# Tuning a nanobody against a bacterial DUF86 protein

The target was a bacterial DUF86 domain-containing protein, and the binder was a 113-residue nanobody, numbered sequentially along its chain. All structures and outcomes here were computed, and none was confirmed by experiment.

Target sequence: MRRDEAYLLDILLSARRALKHVEGLSWETFETDELMQDAVMRPLEIMGEAAGHISEDFREAHPNIPWHKIIGIRNQLIHEYFRINRKTVWDTIKNDLPNLIWMIEPLVPGE

Starting nanobody: QVQLVESGGGLVQPGRSLRLSCAASGYIKSRNGYAWYRQAPGKQRELVASIFTDGWIYYADSVKGRFTISRDNGKNTVYLQMNSLKPEDTAVYYCNVNNNDYWGQGTQVTVSS

The two are predicted to dock like this:
Amino acid sequence: MRRDEAYLLDILLSARRALKHVEGLSWETFETDELMQDAVMRPLEIMGEAAGHISEDFREAHPNIPWHKIIGIRNQLIHEYFRINRKTVWDTIKNDLPNLIWMIEPLVPGE
Amino acid sequence: QVQLVESGGGLVQPGRSLRLSCAASGYIKSRNGYAWYRQAPGKQRELVASIFTDGWIYYADSVKGRFTISRDNGKNTVYLQMNSLKPEDTAVYYCNVNNNDYWGQGTQVTVSS
Repeated sequence: MRRDEAYLLDILLSARRALKHVEGLSWETFETDELMQDAVMRPLEIMGEAAGHISEDFREAHPNIPWHKIIGIRNQLIHEYFRINRKTVWDTIKNDLPNLIWMIEPLVPGE
Repeated sequence: QVQLVESGGGLVQPGRSLRLSCAASGYIKSRNGYAWYRQAPGKQRELVASIFTDGWIYYADSVKGRFTISRDNGKNTVYLQMNSLKPEDTAVYYCNVNNNDYWGQGTQVTVSS
């Protein structure tokens, strides 16, 4: 199994988990729900860390994937900054992860 | 190369239903996902729903609970059942398979009184 493929799987599964956690929520509910805010942090941390381990050659071969944004999500999760950045985290989950999943899934071996 | 043919669109009144179909042919055996997108005039194409062979399904918030994506077992066909249609659903609807850069002509859905 290729090293990049293992990290791609981590990205895929963690992005799906983050989306699942916020399913059916409004921003107004998420904004005040500290339990749900905590629940999305770990999937997003795993996603960003895994993206950071993807080889440079692989990232250059797939420039449509927003690697910088995915890797950088970890900075939005730093506890001291999260309250300021929680709308950005929410928008990333709702607006970016569905397309990320669409782009990543064919790169992970199905069998 | 993949060929995609969308059908089933039309003009309907708000509250009515439509069922869209997408036939995919060509080099699709290695494709694990199908999606429906839509594009309203002057707007960017947006992802409406996706379905993968491992059972994962996604719906955009604007259609969740009203639209249902499904695929035919063993066939290269995906469907979008659109219930409780609203004027905001007016758009050209496109299907796609993952890892494919080419689009079909789409099928027009117009929801108007």

The starting design lay against a mostly helical surface, with its Ala35, Tyr37, Ser50, Phe52 and Asn98 gathered around the target's Trp102. Its Leu47, Trp56 and Tyr58 covered a patch formed by the target's Leu19, Pro98 and Ile101. Salt bridges joined the binder's Asp54, Asp61 and Lys64 to the target's Arg16, Lys94 and Glu23, respectively.

Each trial made one swap in the parent sequence, meaning the best design up to that point, and was compared with it.

## Trial 1: Position 98 in CDR3

Swapping asparagine 98 to phenylalanine ranked far lower. The asparagine had rested against the target's Trp102 and Pro106, whereas the variant could not be docked with confidence. A phenyl ring can suit such neighbours, but it may have been too large for this space. The parent sequence was kept.

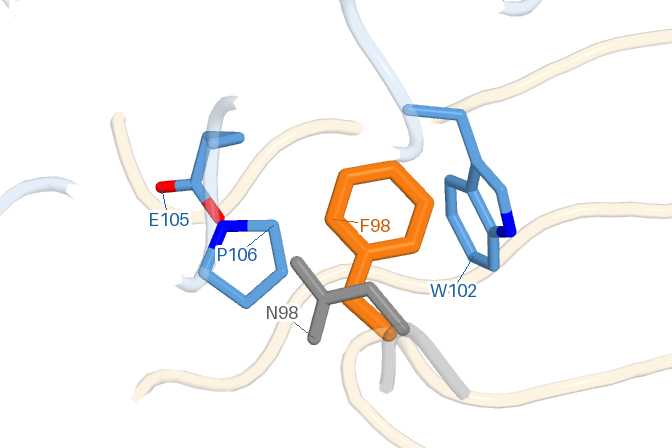
Asparagine 98 to phenylalanine, laid onto the earlier pose near Trp102, Glu105 and Pro106, with the old side chain gray, the new one orange and target residues blue. Throughout, dashed lines are the polar contacts of just the one model drawn; the discussion ignores those that don't recur across predictions.

## Trial 2: Position 53 in CDR2

Changing threonine 53 to serine increased predicted affinity. Threonine had made no consistent contact with the target, and serine only grazed the target's Glu105. So faint a contact hardly explained the gain, though shedding threonine's branching methyl group may have let the loop settle more easily. This variant became the parent sequence.

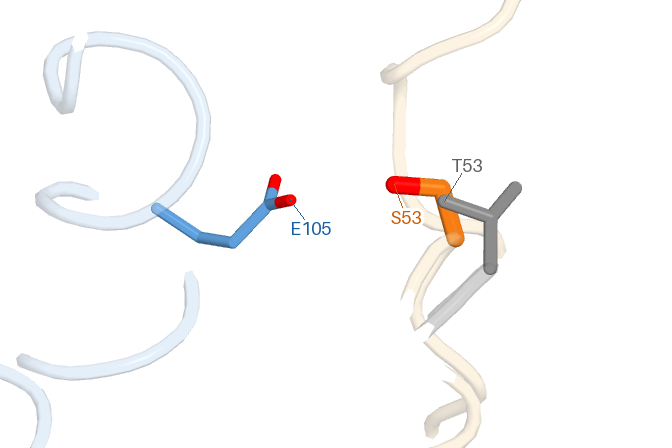
Threonine 53 to serine, with the target's Glu105.

## Trial 3: Position 52 in CDR2

The swap of phenylalanine 52 to tryptophan was predicted to be severely damaging. Phenylalanine had packed against the target's Ile101, Trp102 and Glu105, and with tryptophan no reliable binding arrangement emerged. The larger double ring probably overfilled the site, and the swap was dropped.

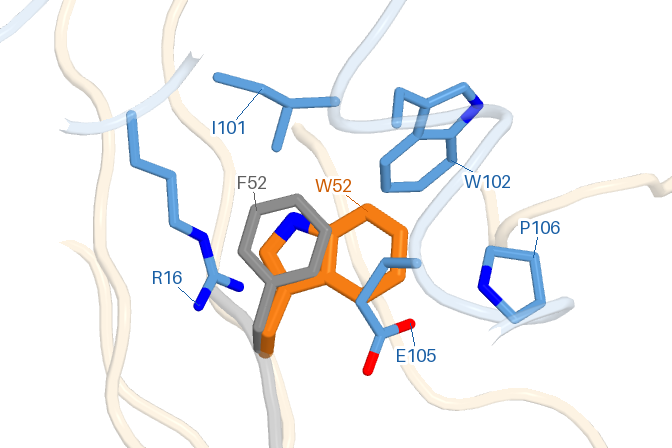
Phenylalanine 52 to tryptophan, laid onto the earlier pose beside the target's Arg16, Ile101, Trp102, Glu105 and Pro106.

## Trial 4: Position 31 in CDR1

Predicted affinity fell sharply on changing arginine 31 to glutamine. In the parent sequence, the arginine hydrogen-bonded to the backbone of the target's Glu105 and Val108 and lay against its Glu111. The variant's placement was uncertain. Glutamine is shorter and uncharged, so it plausibly could not hold this acidic stretch where a target helix gives way to a loop. Arginine stayed.

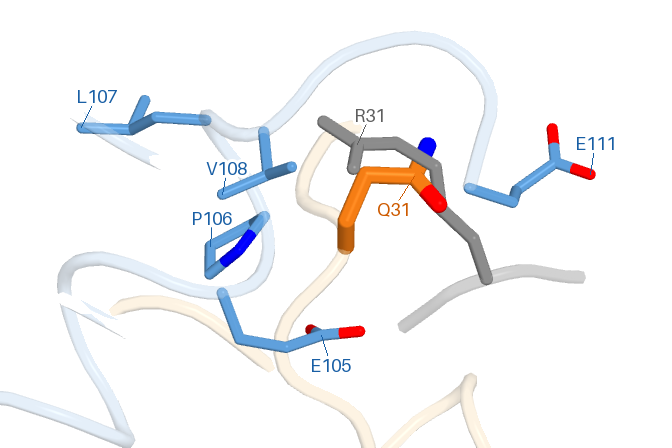
Arginine 31 to glutamine, laid onto the earlier pose near the target's Glu105, Val108 and Glu111.

## Trial 5: Position 54 in CDR2

Replacing aspartate 54 with tryptophan ranked much lower. The aspartate had formed a salt bridge with the target's Arg16, and the variant found no dependable pose. Tryptophan can stack on arginine but offers no opposite charge, which may have been what this site needed. The parent sequence stood.

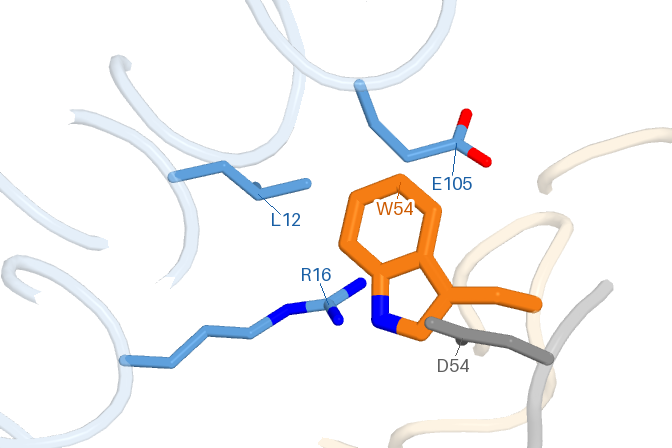
Aspartate 54 to tryptophan, laid onto the earlier pose with the target's Leu12, Arg16 and Glu105.

## Trial 6: Position 31 in CDR1

With arginine 31 changed to asparagine, predicted affinity was far lower. Again no trustworthy complex formed in place of the one in which arginine reached the backbone of the target's Glu105 and Val108. Asparagine is neutral and even shorter than glutamine, so both results suggested that this parent sequence relied on arginine's reach or charge. The swap was discarded.

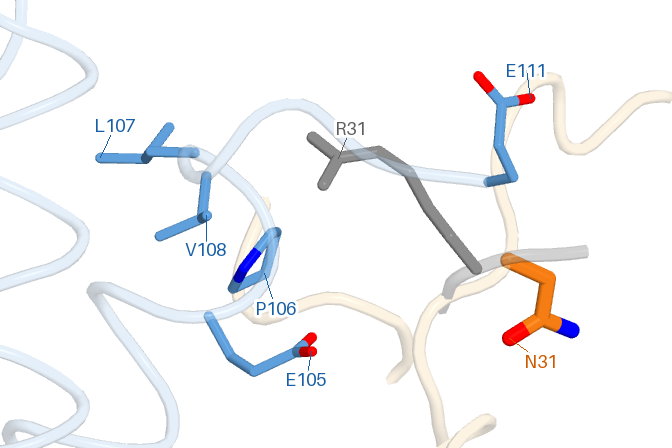
Arginine 31 to asparagine, with the target's Glu105, Val108 and Glu111.

## Trial 7: Position 33 in CDR1

Swapping glycine 33 to tyrosine caused a large decrease in predicted affinity. Glycine had only brushed the target's Trp102 and Glu105, and the tyrosine variant could not be placed reliably. A light contact need not mean spare room: glycine may have allowed a close approach or a backbone shape that tyrosine could not. Glycine was retained.

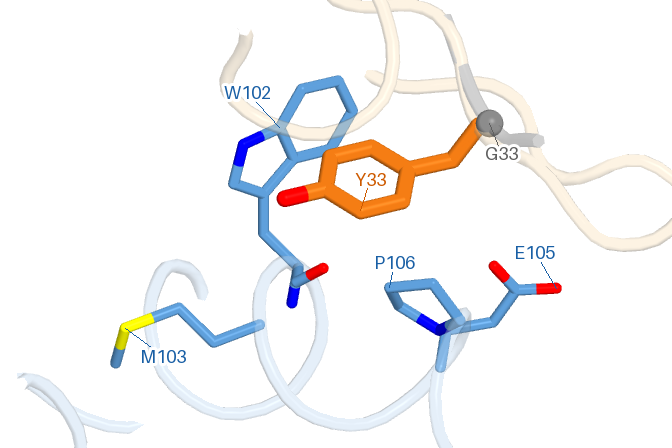
Glycine 33 to tyrosine, laid onto the earlier pose near the target's Trp102, Met103, Glu105 and Pro106.

## Trial 8: Position 53 in CDR2

The change of serine 53 to glycine was predicted to be tolerated, ranking about level with the parent sequence. Serine's faint touch on the target's Glu105 disappeared at no evident cost. This suggested that the earlier gain owed more to removing threonine than to any bond made by serine. With nothing gained, serine stayed.

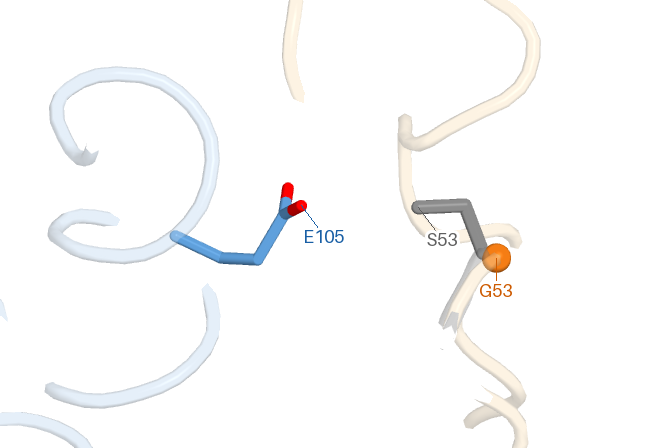
Serine 53 to glycine, with the target's Glu105.

## Trial 9: Position 52 in CDR2

Trimming phenylalanine 52 to alanine ranked higher. Alanine still packed against the target's Glu105 but gave up the ring's contacts with Ile101 and Trp102. Meanwhile, the binder's Asn96 came to rest on the target's Trp102. Together with the tryptophan result, this suggested a crowded site where less bulk let neighbouring residues fit better. The alanine variant became the parent sequence.

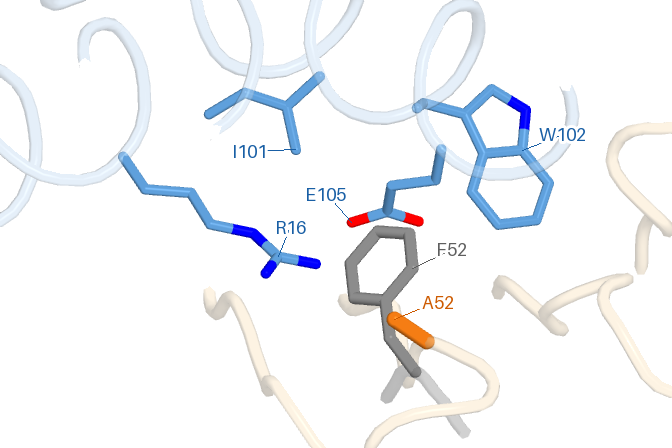
Phenylalanine 52 to alanine, with the target's Arg16, Ile101, Trp102 and Glu105.

## Trial 10: Position 54 in CDR2

Changing aspartate 54 to phenylalanine lowered predicted affinity greatly. The ring packed against the target's Arg16 in place of the salt bridge, and the nanobody shifted. The binder's Asn99 gained contact with the target's Pro106, but its Leu47, Ala52 and Tyr58 lost their packing on the target's Pro98, Glu105 and Leu19, respectively. The charge pair had apparently helped position the whole binder, and aspartate was kept.

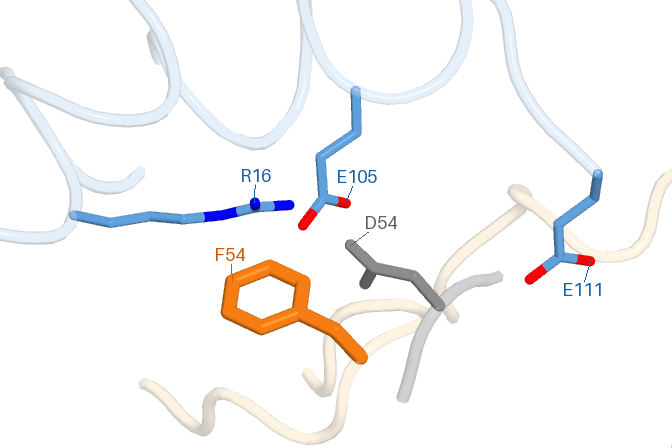
Aspartate 54 to phenylalanine, with the target's Arg16, Glu105 and Glu111.

## Trial 11: Position 54 in CDR2

Swapping aspartate 54 to tyrosine ranked far lower. The salt bridge to the target's Arg16 was no longer possible, and the modelled docking became unreliable. Tyrosine's hydroxyl seemed no substitute for a negative charge, although the aromatic swaps alone could not separate lost charge from added bulk. The parent sequence was unchanged.

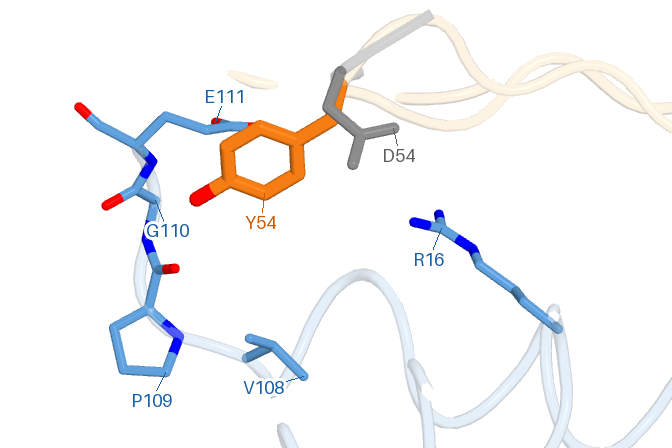
Aspartate 54 to tyrosine, laid onto the earlier pose with the target's Arg16, Val108 and Glu111.

## Trial 12: Position 53 in CDR2

The swap of serine 53 to arginine was predicted to be advantageous. In this parent sequence, serine had no lasting contact with the target. Arginine formed a salt bridge with the target's Glu105, hydrogen-bonded to the backbone of Glu105 and Val108, and packed against Glu105 and Pro106. Its own backbone also bonded to Glu105. A long, positive hydrogen-bond donor suits an acidic helix end, where backbone carbonyls are often exposed.

The surroundings adjusted too. The binder's Tyr37 lost its hydrogen bond to the target's Trp102, and the binder's Asn98 let go of that residue while its Asn99 moved against it. The binder's Leu47 met the target's own Asn99, and its Asp54 came close to the like-charged target Glu105. The arginine's new bonds presumably outweighed the costs, and this variant became the parent sequence.

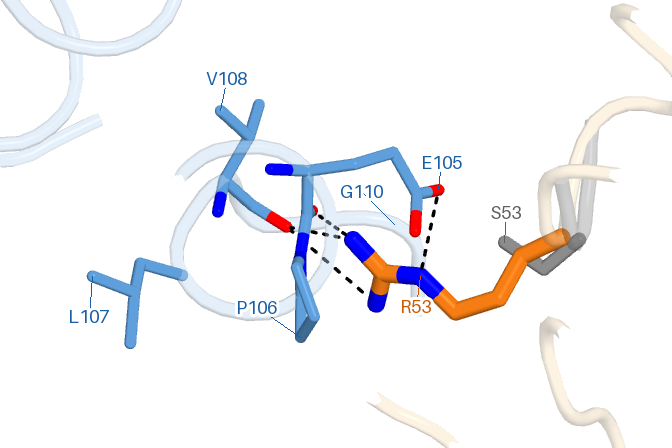
Serine 53 to arginine, with the target's Glu105, Pro106 and Val108.

## Trial 13: Position 54 in CDR2

Predicted affinity was much lower after changing aspartate 54 to glycine. The swap removed the like-charge pairing with the target's Glu105, which glycine merely skimmed, but also the salt bridge to its Arg16. Among other rearrangements, the binder's Arg53 lost its packing on the target's Pro106, and its Tyr37 switched hydrogen-bond partners from the target's Asn99 to Trp102. Since glycine adds no bulk, the lost salt bridge best explained every decline at this position. Aspartate remained.

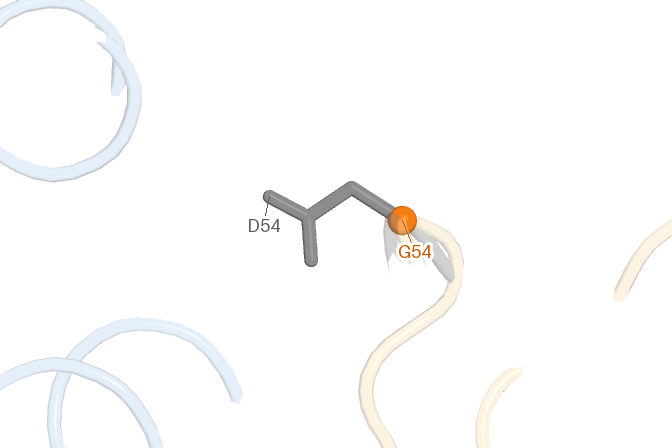
Aspartate 54 to glycine, with the old binder laid onto the new pose and no target residue near enough to draw.

## Trial 14: Position 34 in CDR1

Changing tyrosine 34 to alanine decreased predicted affinity. Both residues made only marginal contact with the target's Trp102, so the contacts did not explain the loss. The tyrosine may have supported the nanobody's own loop structure, and it was kept.

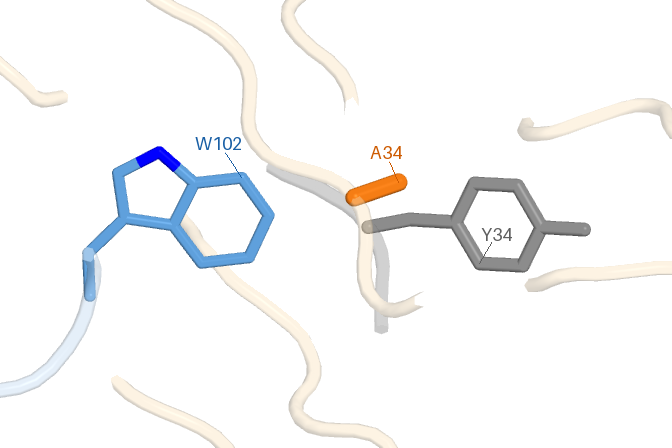
Tyrosine 34 to alanine, with the target's Trp102.

## Trial 15: Position 99 in CDR3

The swap of asparagine 99 to isoleucine ranked lower. The binder's asparagine had packed against the target's Trp102 and Met103, but isoleucine made no persistent contact. The binder's Asn98 regained its hold on Trp102, while its Leu47 parted from the target's Asn99. Although isoleucine seems a natural match for hydrophobic neighbours, its branched shape may have suited the loop poorly. The swap was not carried forward.

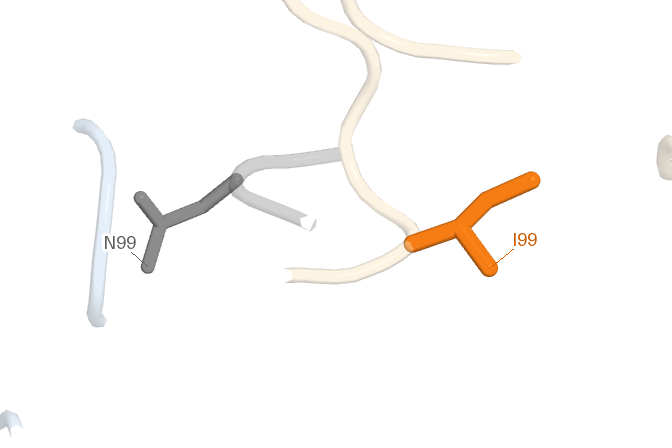
Asparagine 99 to isoleucine, with the old binder laid onto the new pose and no target residue near enough to draw.

## Trial 16: Position 31 in CDR1

Changing arginine 31 to serine left predicted affinity about the same. By now this arginine only grazed the target's Glu111, and serine made no regular contact. The binder's Arg53 held the target backbone at Glu105 and Val108, as Arg31 once had, which probably explained the contrast with trials 4 and 6. A residue's importance can depend on the rest of the sequence. The parent sequence was retained.

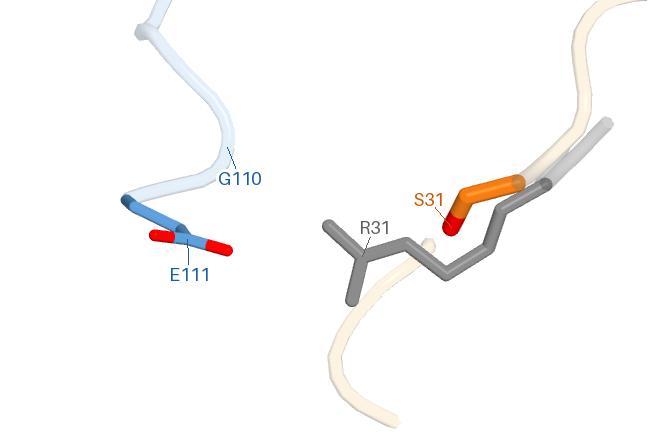
Arginine 31 to serine, with the target's Gly110 and Glu111.

## The final design

The best design came from trial 12. It ranked far higher than the start and had a confidently predicted interface. It carried phenylalanine 52 to alanine and threonine 53 to arginine, the latter by way of serine.

Final nanobody: QVQLVESGGGLVQPGRSLRLSCAASGYIKSRNGYAWYRQAPGKQRELVASIARDGWIYYADSVKGRFTISRDNGKNTVYLQMNSLKPEDTAVYYCNVNNNDYWGQGTQVTVSS

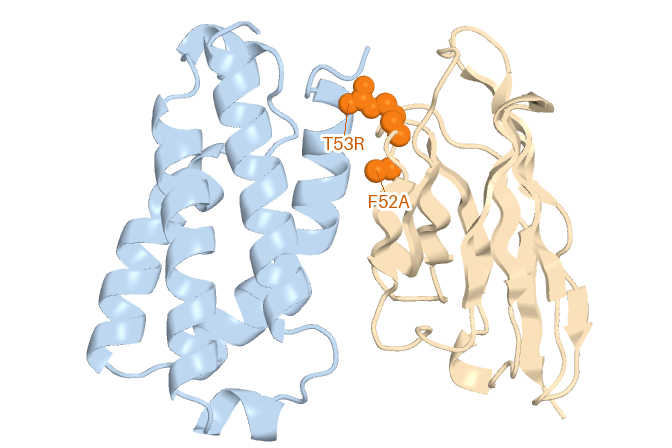
The final complex, with the target pale blue, the binder pale orange and the side chains that differ from the start as orange spheres.

## What this target wants from a binder

The predictions favored a close fit around the target's Trp102, supplied by the binder's Ala35, Tyr37, Ser50, Asn96 and Asn99, with Asn98 on the neighbouring target Pro106. The binder's Leu47, Trp56 and Tyr58 covered the hydrophobic patch beside it, and its Asp61 paired with the target's Lys94, though these positions were never varied.

The clearest preferences lay in the binder's CDR2: a small side chain at 52, arginine at 53 for the target's Glu105 and nearby backbone, and aspartate at 54 for the target's Arg16. The predictions argued against large rings at binder positions 33, 52, 54 and 98, against alanine at 34 or isoleucine at 99, and against giving up the negative charge at 54. They also favored keeping the binder's Arg31 unless another arginine already held the end of the target's helix.